The starting design is a nanobody (VHH) that sits against the strands of a bacterial DUF2283 domain-containing protein, mostly through CDR3, with CDR1 reaching a neighboring helix.

Target sequence: MTPTVKYRSEDNAAYIRLSQQKIVDSAEVAPDVVFDYDAEGRIVGIELLDARRQLSPELLVEAA

Starting nanobody: EVQLVESGGGVVQPGGSLRLSCAASGFTFSDRIMYWYRQAAGIERELIAAILPDGDADYVDSVKGRFTISRDNSENTMYLQMNSLRAEDTGLYYCARDKRVFNYGPFPPRVGSWGQGTLVTVSS

The two are predicted to dock like this:
Amino acid sequence: MTPTVKYRSEDNAAYIRLSQQKIVDSAEVAPDVVFDYDAEGRIVGIELLDARRQLSPELLVEAA
Amino acid sequence: EVQLVESGGGVVQPGGSLRLSCAASGFTFSDRIMYWYRQAAGIERELIAAILPDGDADYVDSVKGRFTISRDNSENTMYLQMNSLRAEDTGLYYCARDKRVFNYGPFPPRVGSWGQGTLVTVSS
Repeated sequence: MTPTVKYRSEDNAAYIRLSQQKIVDSAEVAPDVVFDYDAEGRIVGIELLDARRQLSPELLVEAA
Repeated sequence: EVQLVESGGGVVQPGGSLRLSCAASGFTFSDRIMYWYRQAAGIERELIAAILPDGDADYVDSVKGRFTISRDNSENTMYLQMNSLRAEDTGLYYCARDKRVFNYGPFPPRVGSWGQGTLVTVSS
């Protein structure tokens, strides 16, 4: 699948979806960065809290 | 800023009922997983119930059949109806908000915000 980005401005959070696989585990790998994993240990998606600090304004406008 | 304000605690006899409320502000309540925790004296806070944005609920075994979590997304409020109360239900009851905004899978709770708590005392 083509990666997608969702941005929720009122919560200042973004989600980058990288696959359609079922999420079975998650970990906060750095402050405000959460990885979701499938059963094979591959990354399904990434949640970025405090998204305006971590992503370019151009990306956030496009994803909104 | 995020605010979670619990109310409805009080003193009640064994077998009685109470309804707790948690008024939420400062975030998009309708999209967030919410929790009730409780804390008895001398022990850690324990999760007792969770409610998903669509209203699906889950409970620990000790409260199943006695407690009901619910939410009113139009009022930004979560509730806990507590029936058949027992002495071991005595404690400080906390409203809690999930840390994550886009929580799509099975997950243990990760609390991002807490209320101040409302005291429930069950005594004869």

In CDR3, Arg100 forms salt bridges with target Asp36 and Glu47, while Val101 and Phe102 lie across the strands and hydrogen-bond to that glutamate through the backbone. Around them, binder Lys99 pairs with target Glu28, and binder Tyr104 rests on target Tyr15 and Ile23. From CDR1, Asp31 and Arg32 pair with target Arg8 and Asp11, respectively.

The structures, and every call on whether binding rises, falls or holds, are computed rather than measured. Each step mutates the template, meaning the best nanobody so far.

## Step 1: Phe27Val, Arg100Gly, Phe102Asn, Pro106Arg

The variant with Phe27Val, Arg100Gly, Phe102Asn and Pro106Arg is predicted to bind far worse than the template. It has no reliable placement, so only the old contacts can be read. Binder Phe27 and Pro106 merely graze the target, which makes losing the Arg100 salt bridges and the Phe102 ring the likelier cause, though neither is isolated here.

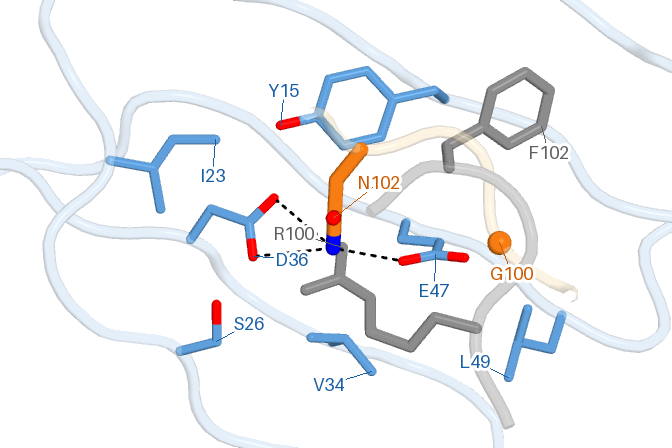
Phe102Asn and Arg100Gly near target Tyr15, Asp36 and Glu47, with old side chains in gray, new ones in orange and target residues in blue. Each close-up shows one of several predicted models, with close polar atoms joined by dashes; only those that persist from model to model count as bonds in the text.

## Step 2: Asp31Ser, Phe102Tyr, Tyr104Thr, Gly105Ala

For Asp31Ser, Phe102Tyr, Tyr104Thr and Gly105Ala, the computed verdict is strongly unfavorable. No convincing complex emerges. The binder gives up the charge facing target Arg8 and the ring over target Tyr15 and Ile23, while adding a hydroxyl to its closely surrounded Phe102. Any of these could contribute.

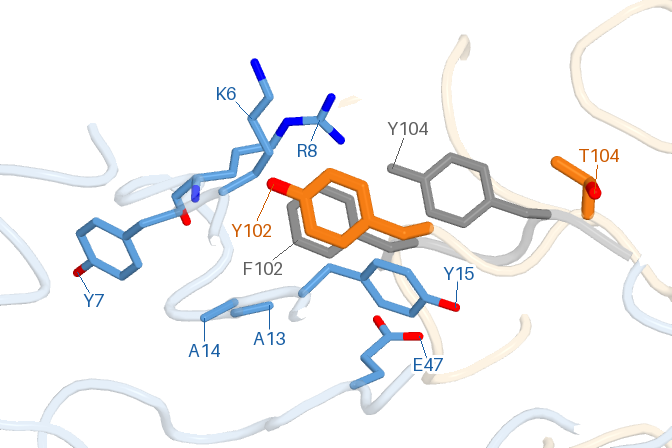
Phe102Tyr and Tyr104Thr beside target Lys6, Arg8, Tyr15 and Glu47.

## Step 3: Arg32Tyr, Leu52Asp, Val101Pro, Arg110Thr

Combining Arg32Tyr, Leu52Asp, Val101Pro and Arg110Thr is expected to leave the nanobody far behind the template. Its placement is uncertain. Proline has no amide hydrogen and may break the backbone bond to target Glu47. However, the arginines contacting target Asp11 and Ser26 also go, so the blame cannot be assigned.

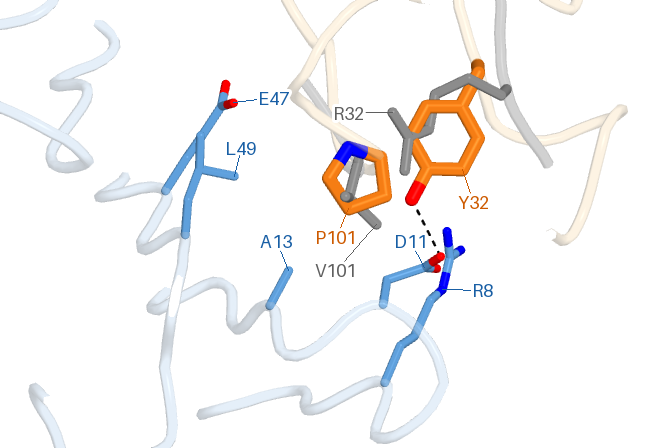
Val101Pro and Arg32Tyr with target Arg8, Asp11 and Glu47.

## Step 4: Arg100His

The Arg100His variant is predicted to bind worse. Histidine still touches target Val34 and hydrogen-bonds to Glu47, but the salt bridges to Asp36 and Glu47 disappear. A shorter, mostly neutral side chain probably serves this acidic patch poorly, and a new backbone bond from binder Val101 to target Arg8 does not make up for it.

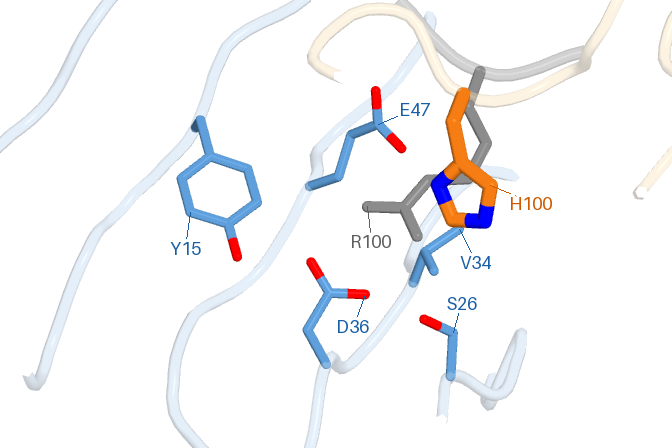
Arg100His facing target Val34, Asp36 and Glu47.

## Step 5: Val101Ser

Looking at Val101Ser, the modelled verdict is favorable. Valine presses a nonpolar side chain against target Arg8, Asp11 and Ala13. Serine keeps the backbone bond to target Glu47, adds one to Arg8, and hydrogen-bonds through its hydroxyl to Arg8 and Asp11.

These charged neighbors plausibly prefer a partner that can replace the water they lose in the complex. Binder Thr28 also gains hydrogen bonds to target Glu10 and Asp11. Ser101 joins the template.

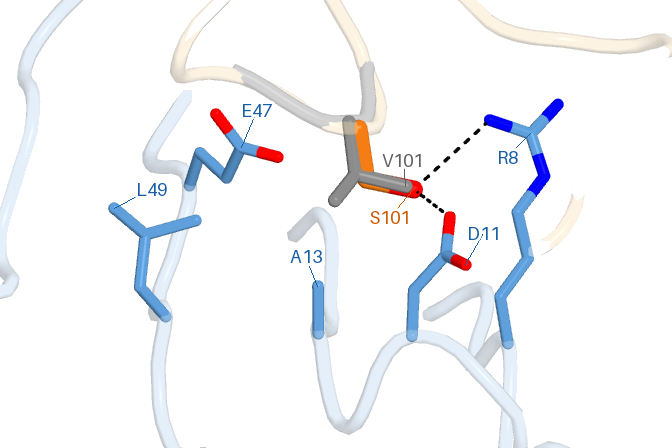
Val101Ser among target Arg8, Asp11, Ala13 and Glu47.

## Step 6: Arg100His alongside Ser101

On the new template, Arg100His is expected to come out far behind. Histidine touches and hydrogen-bonds to target Glu47, but again forfeits the salt bridges, and this time the contact with target Val34 as well. The added bonds next door at Ser101 apparently cannot replace arginine's reach and charge.

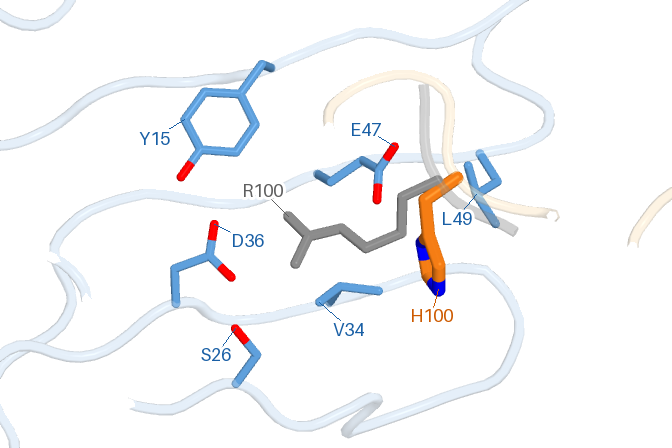
Arg100His with target Val34, Asp36, Glu47 and Leu49.

## Step 7: Arg32Tyr

The Arg32Tyr variant is predicted to bind better. A salt bridge to target Asp11 gives way to a ring lying against that residue. Exposed salt bridges often contribute little because water competes for both partners, so covering the surface may be worth more here.

Binder Asp31 also settles against target Asp11 despite their like charges, and binder Thr28 loses its backbone bond there. Tyr32 is carried forward, although it was part of the losing set in step 3: a group's result says little about each member.

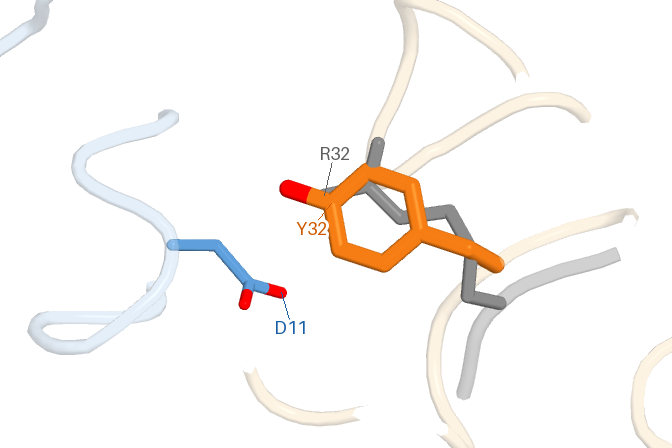
Arg32Tyr next to target Asp11.

## Step 8: Ser101Pro

For Ser101Pro, the computed verdict is strongly unfavorable. The variant cannot be placed with confidence. Serine bonds to target Arg8, Asp11 and Glu47 using its hydroxyl and backbone. Proline lacks both the hydroxyl and the amide hydrogen, and it restricts the loop's shape, so it probably dismantles that network.

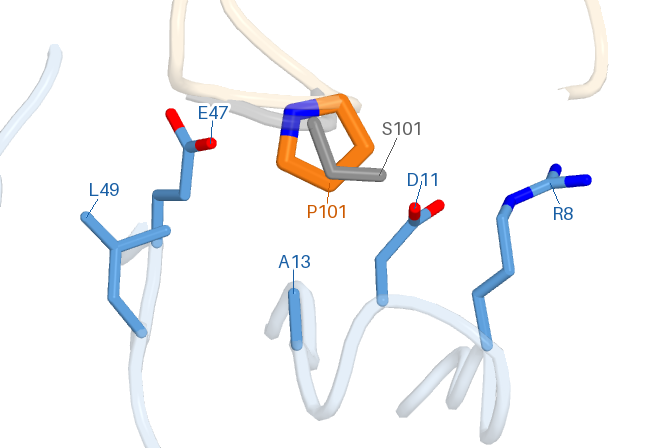
Ser101Pro near target Arg8, Asp11 and Glu47.

## Step 9: Arg100Ser

With Arg100Ser, the nanobody is expected to fall far behind the template. No dependable binding geometry is found. Serine is presumably too short to cover target Val34 and has no charge to offer Asp36 and Glu47, which agrees with the histidine results.

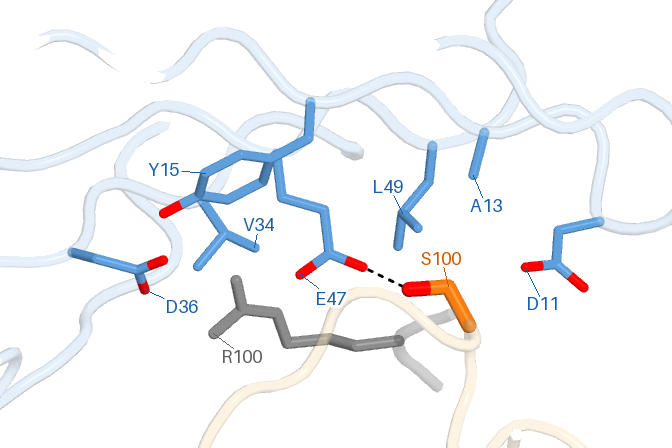
Arg100Ser opposite target Val34, Asp36 and Glu47.

## Step 10: Gly26Lys, Asp31Glu, Lys99Arg, Phe102Trp

The variant carrying Gly26Lys, Asp31Glu, Lys99Arg and Phe102Trp is predicted to bind far worse. Its orientation is unresolved. Most of these swaps look conservative, yet all add bulk. Tryptophan may not fit the site by target Ala13 and Tyr15, and longer side chains could disturb the pairings with target Arg8 and Glu28. These effects cannot be separated.

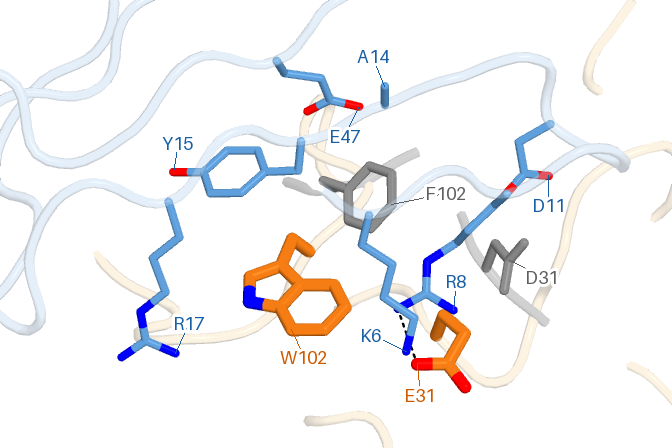
Phe102Trp and Asp31Glu beside target Arg8, Asp11, Tyr15 and Glu47.

## Step 11: Ser101Val

Looking at the reversion Ser101Val, the modelled verdict is strongly unfavorable. Valine again leans on target Arg8, Asp11 and Ala13 and keeps the backbone bond to Glu47, but the hydrogen bonds to Arg8 and Asp11 vanish. Binder Thr28 loses its bond to target Glu10, and binder Asp31 no longer rests on target Asp11. This suggests that serine also helps seat CDR1.

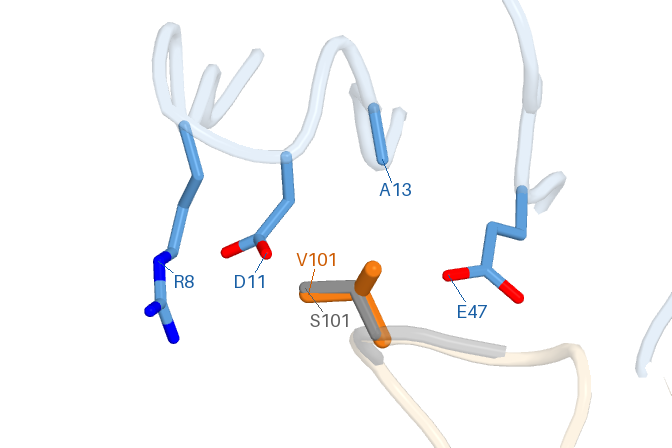
Ser101Val among target Arg8, Asp11, Ala13 and Glu47.

## Step 12: Asp98Ser, Ser101Pro, Pro108Gly, Arg110Thr

Together, Asp98Ser, Ser101Pro, Pro108Gly and Arg110Thr are expected to land far behind the template. There is no trustworthy complex to inspect. Binder Asp98 and Pro108 have no lasting target contact to lose, while Arg110 bonds to target Ser26. Given step 8, Ser101Pro could be enough to explain the drop, though the others may contribute.

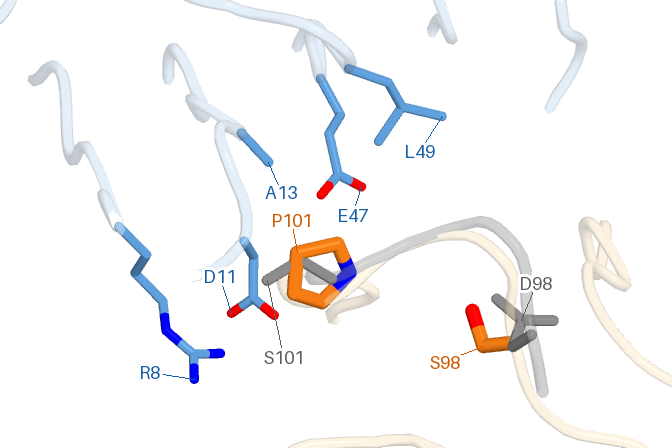
Ser101Pro and Asp98Ser with target Arg8, Asp11 and Glu47.

## Step 13: Tyr32Gly

The Tyr32Gly variant is predicted to bind far worse. Without the ring, this position loses its hold on target Asp11, and binder Asp31 also leaves that residue. CDR1 finds other hydrogen bonds, with Phe27 reaching target Glu10 through the backbone and Thr28 switching from target Glu10 to Asp11. These apparently cannot offset the lost coverage, or perhaps glycine's added flexibility.

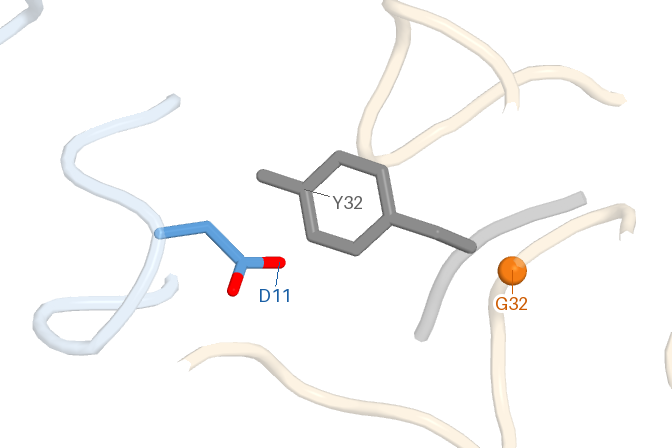
Tyr32Gly next to target Asp11.

## Step 14: Phe102Asp

For Phe102Asp, the computed verdict is strongly unfavorable. The variant has no well-defined placement. Phenylalanine nestles among target Lys6, Arg8, Ala13, Ala14, Tyr15 and Glu47. Aspartate would cover much less of that surface and bring a negative charge close to the glutamate, and both effects probably hurt.

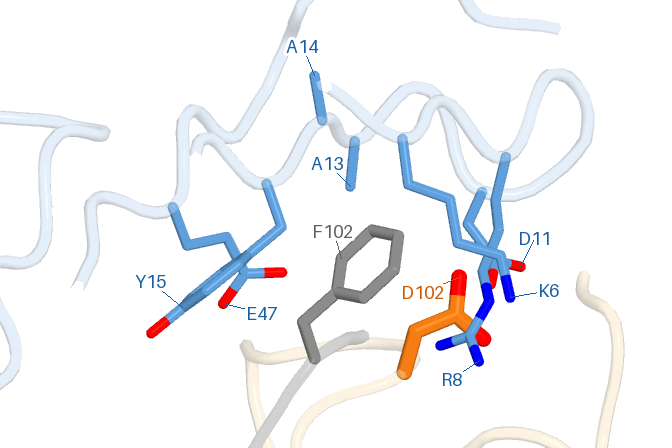
Phe102Asp, laid onto the template's pose, with target Lys6, Arg8, Tyr15 and Glu47.

## Step 15: Thr28Asn

Thr28Asn is expected to come out about level with the template. Threonine's hydrogen bond to target Glu10 is lost, and asparagine only brushes target Asp11. That peripheral bond therefore seems to matter little. The template keeps Thr28.

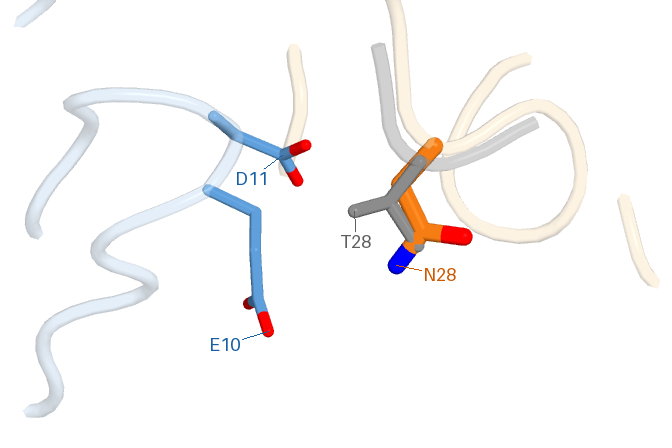
Thr28Asn near target Glu10 and Asp11.

## Step 16: Thr28Lys

The Thr28Lys variant is predicted to bind about as well as the template. Lysine turns the hydrogen bond with target Glu10 into a salt bridge, while binder Asp31 loses its bridge to target Arg8. The changes may cancel, or neither may be worth much. Thr28 stays.

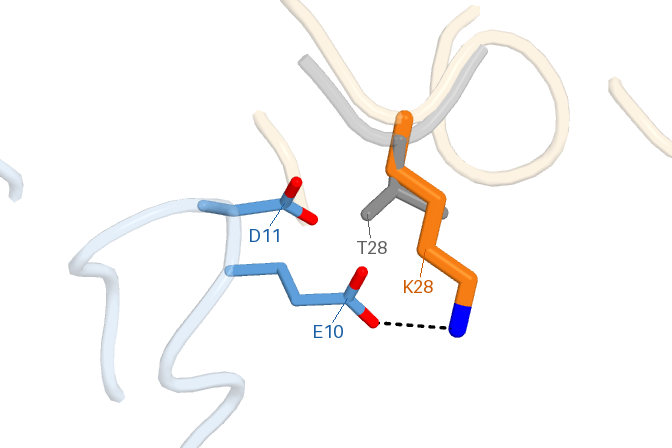
Thr28Lys near target Glu10 and Asp11.

## Step 17: Asp58Glu, Gly105Leu, Pro108Arg, Arg110Thr

Looking at Asp58Glu, Gly105Leu, Pro108Arg and Arg110Thr, the modelled verdict is favorable. Where glycine and proline make no lasting contact, Leu105 now lies along target Ile23, Val24 and Asp25, and Arg108 forms a salt bridge with that aspartate. Binder position 58 stays out of contact.

In exchange, Thr110 drops arginine's bonds to target Ser26, binder Phe107 leaves target Ile23 and Val24, and binder Thr28 loses its bond to target Glu10. The new nonpolar contact and charge pair plausibly outweigh those losses, but no single mutation can take the credit. All four are kept.

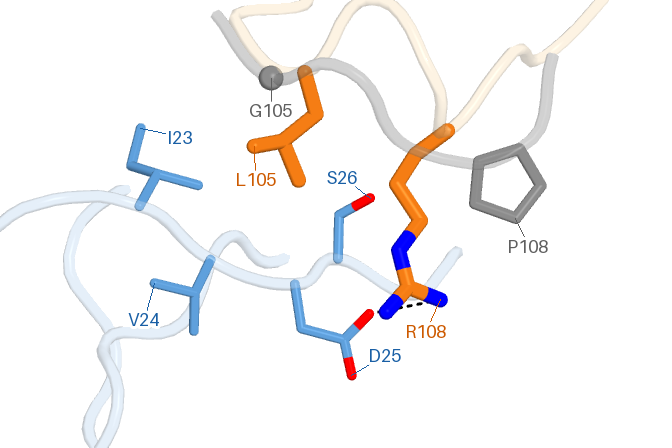
Gly105Leu and Pro108Arg along target Ile23, Val24, Asp25 and Ser26.

## The resulting design and what the target wants

The best design comes from step 17 and carries Arg32Tyr, Asp58Glu, Val101Ser, Gly105Leu, Pro108Arg and Arg110Thr. It is predicted to bind far better than the starting nanobody, with a confidently modelled interface.

Final nanobody: EVQLVESGGGVVQPGGSLRLSCAASGFTFSDYIMYWYRQAAGIERELIAAILPDGDAEYVDSVKGRFTISRDNSENTMYLQMNSLRAEDTGLYYCARDKRSFNYLPFRPTVGSWGQGTLVTVSS

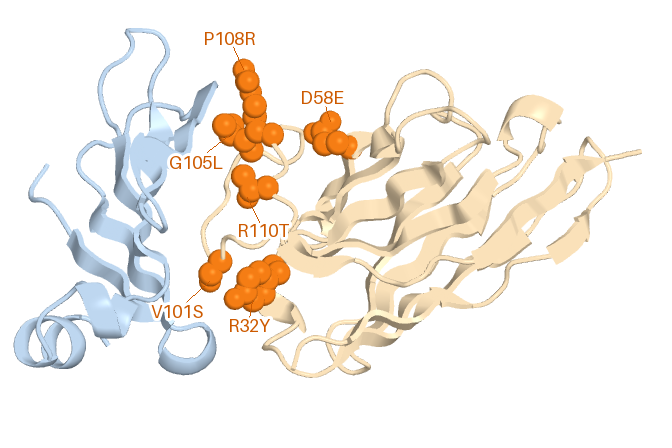
The whole final complex, with the target in pale blue, the binder in pale orange and side chains that differ from the start as orange spheres.

The predictions favor an interface built on binder positions 100 to 102: a long, positive arginine for target Asp36 and Glu47, a small hydrogen-bonding serine for target Arg8 and Asp11, and a phenylalanine across the strands near target Tyr15. In CDR1 they favor tyrosine at 32, which in the final complex both covers and hydrogen-bonds to target Asp11.

A nonpolar side chain at binder position 105 and a positive one at 108 appear to suit the target stretch from Ile23 to Asp25, although they are supported only as part of a group. Binder Lys99 and Tyr104 retain their contacts but are never mutated alone, while position 28 accepts threonine, asparagine or lysine.

On the binder, the predictions argue against histidine or serine at 100, proline or valine at 101, aspartate at 102, and glycine at 32.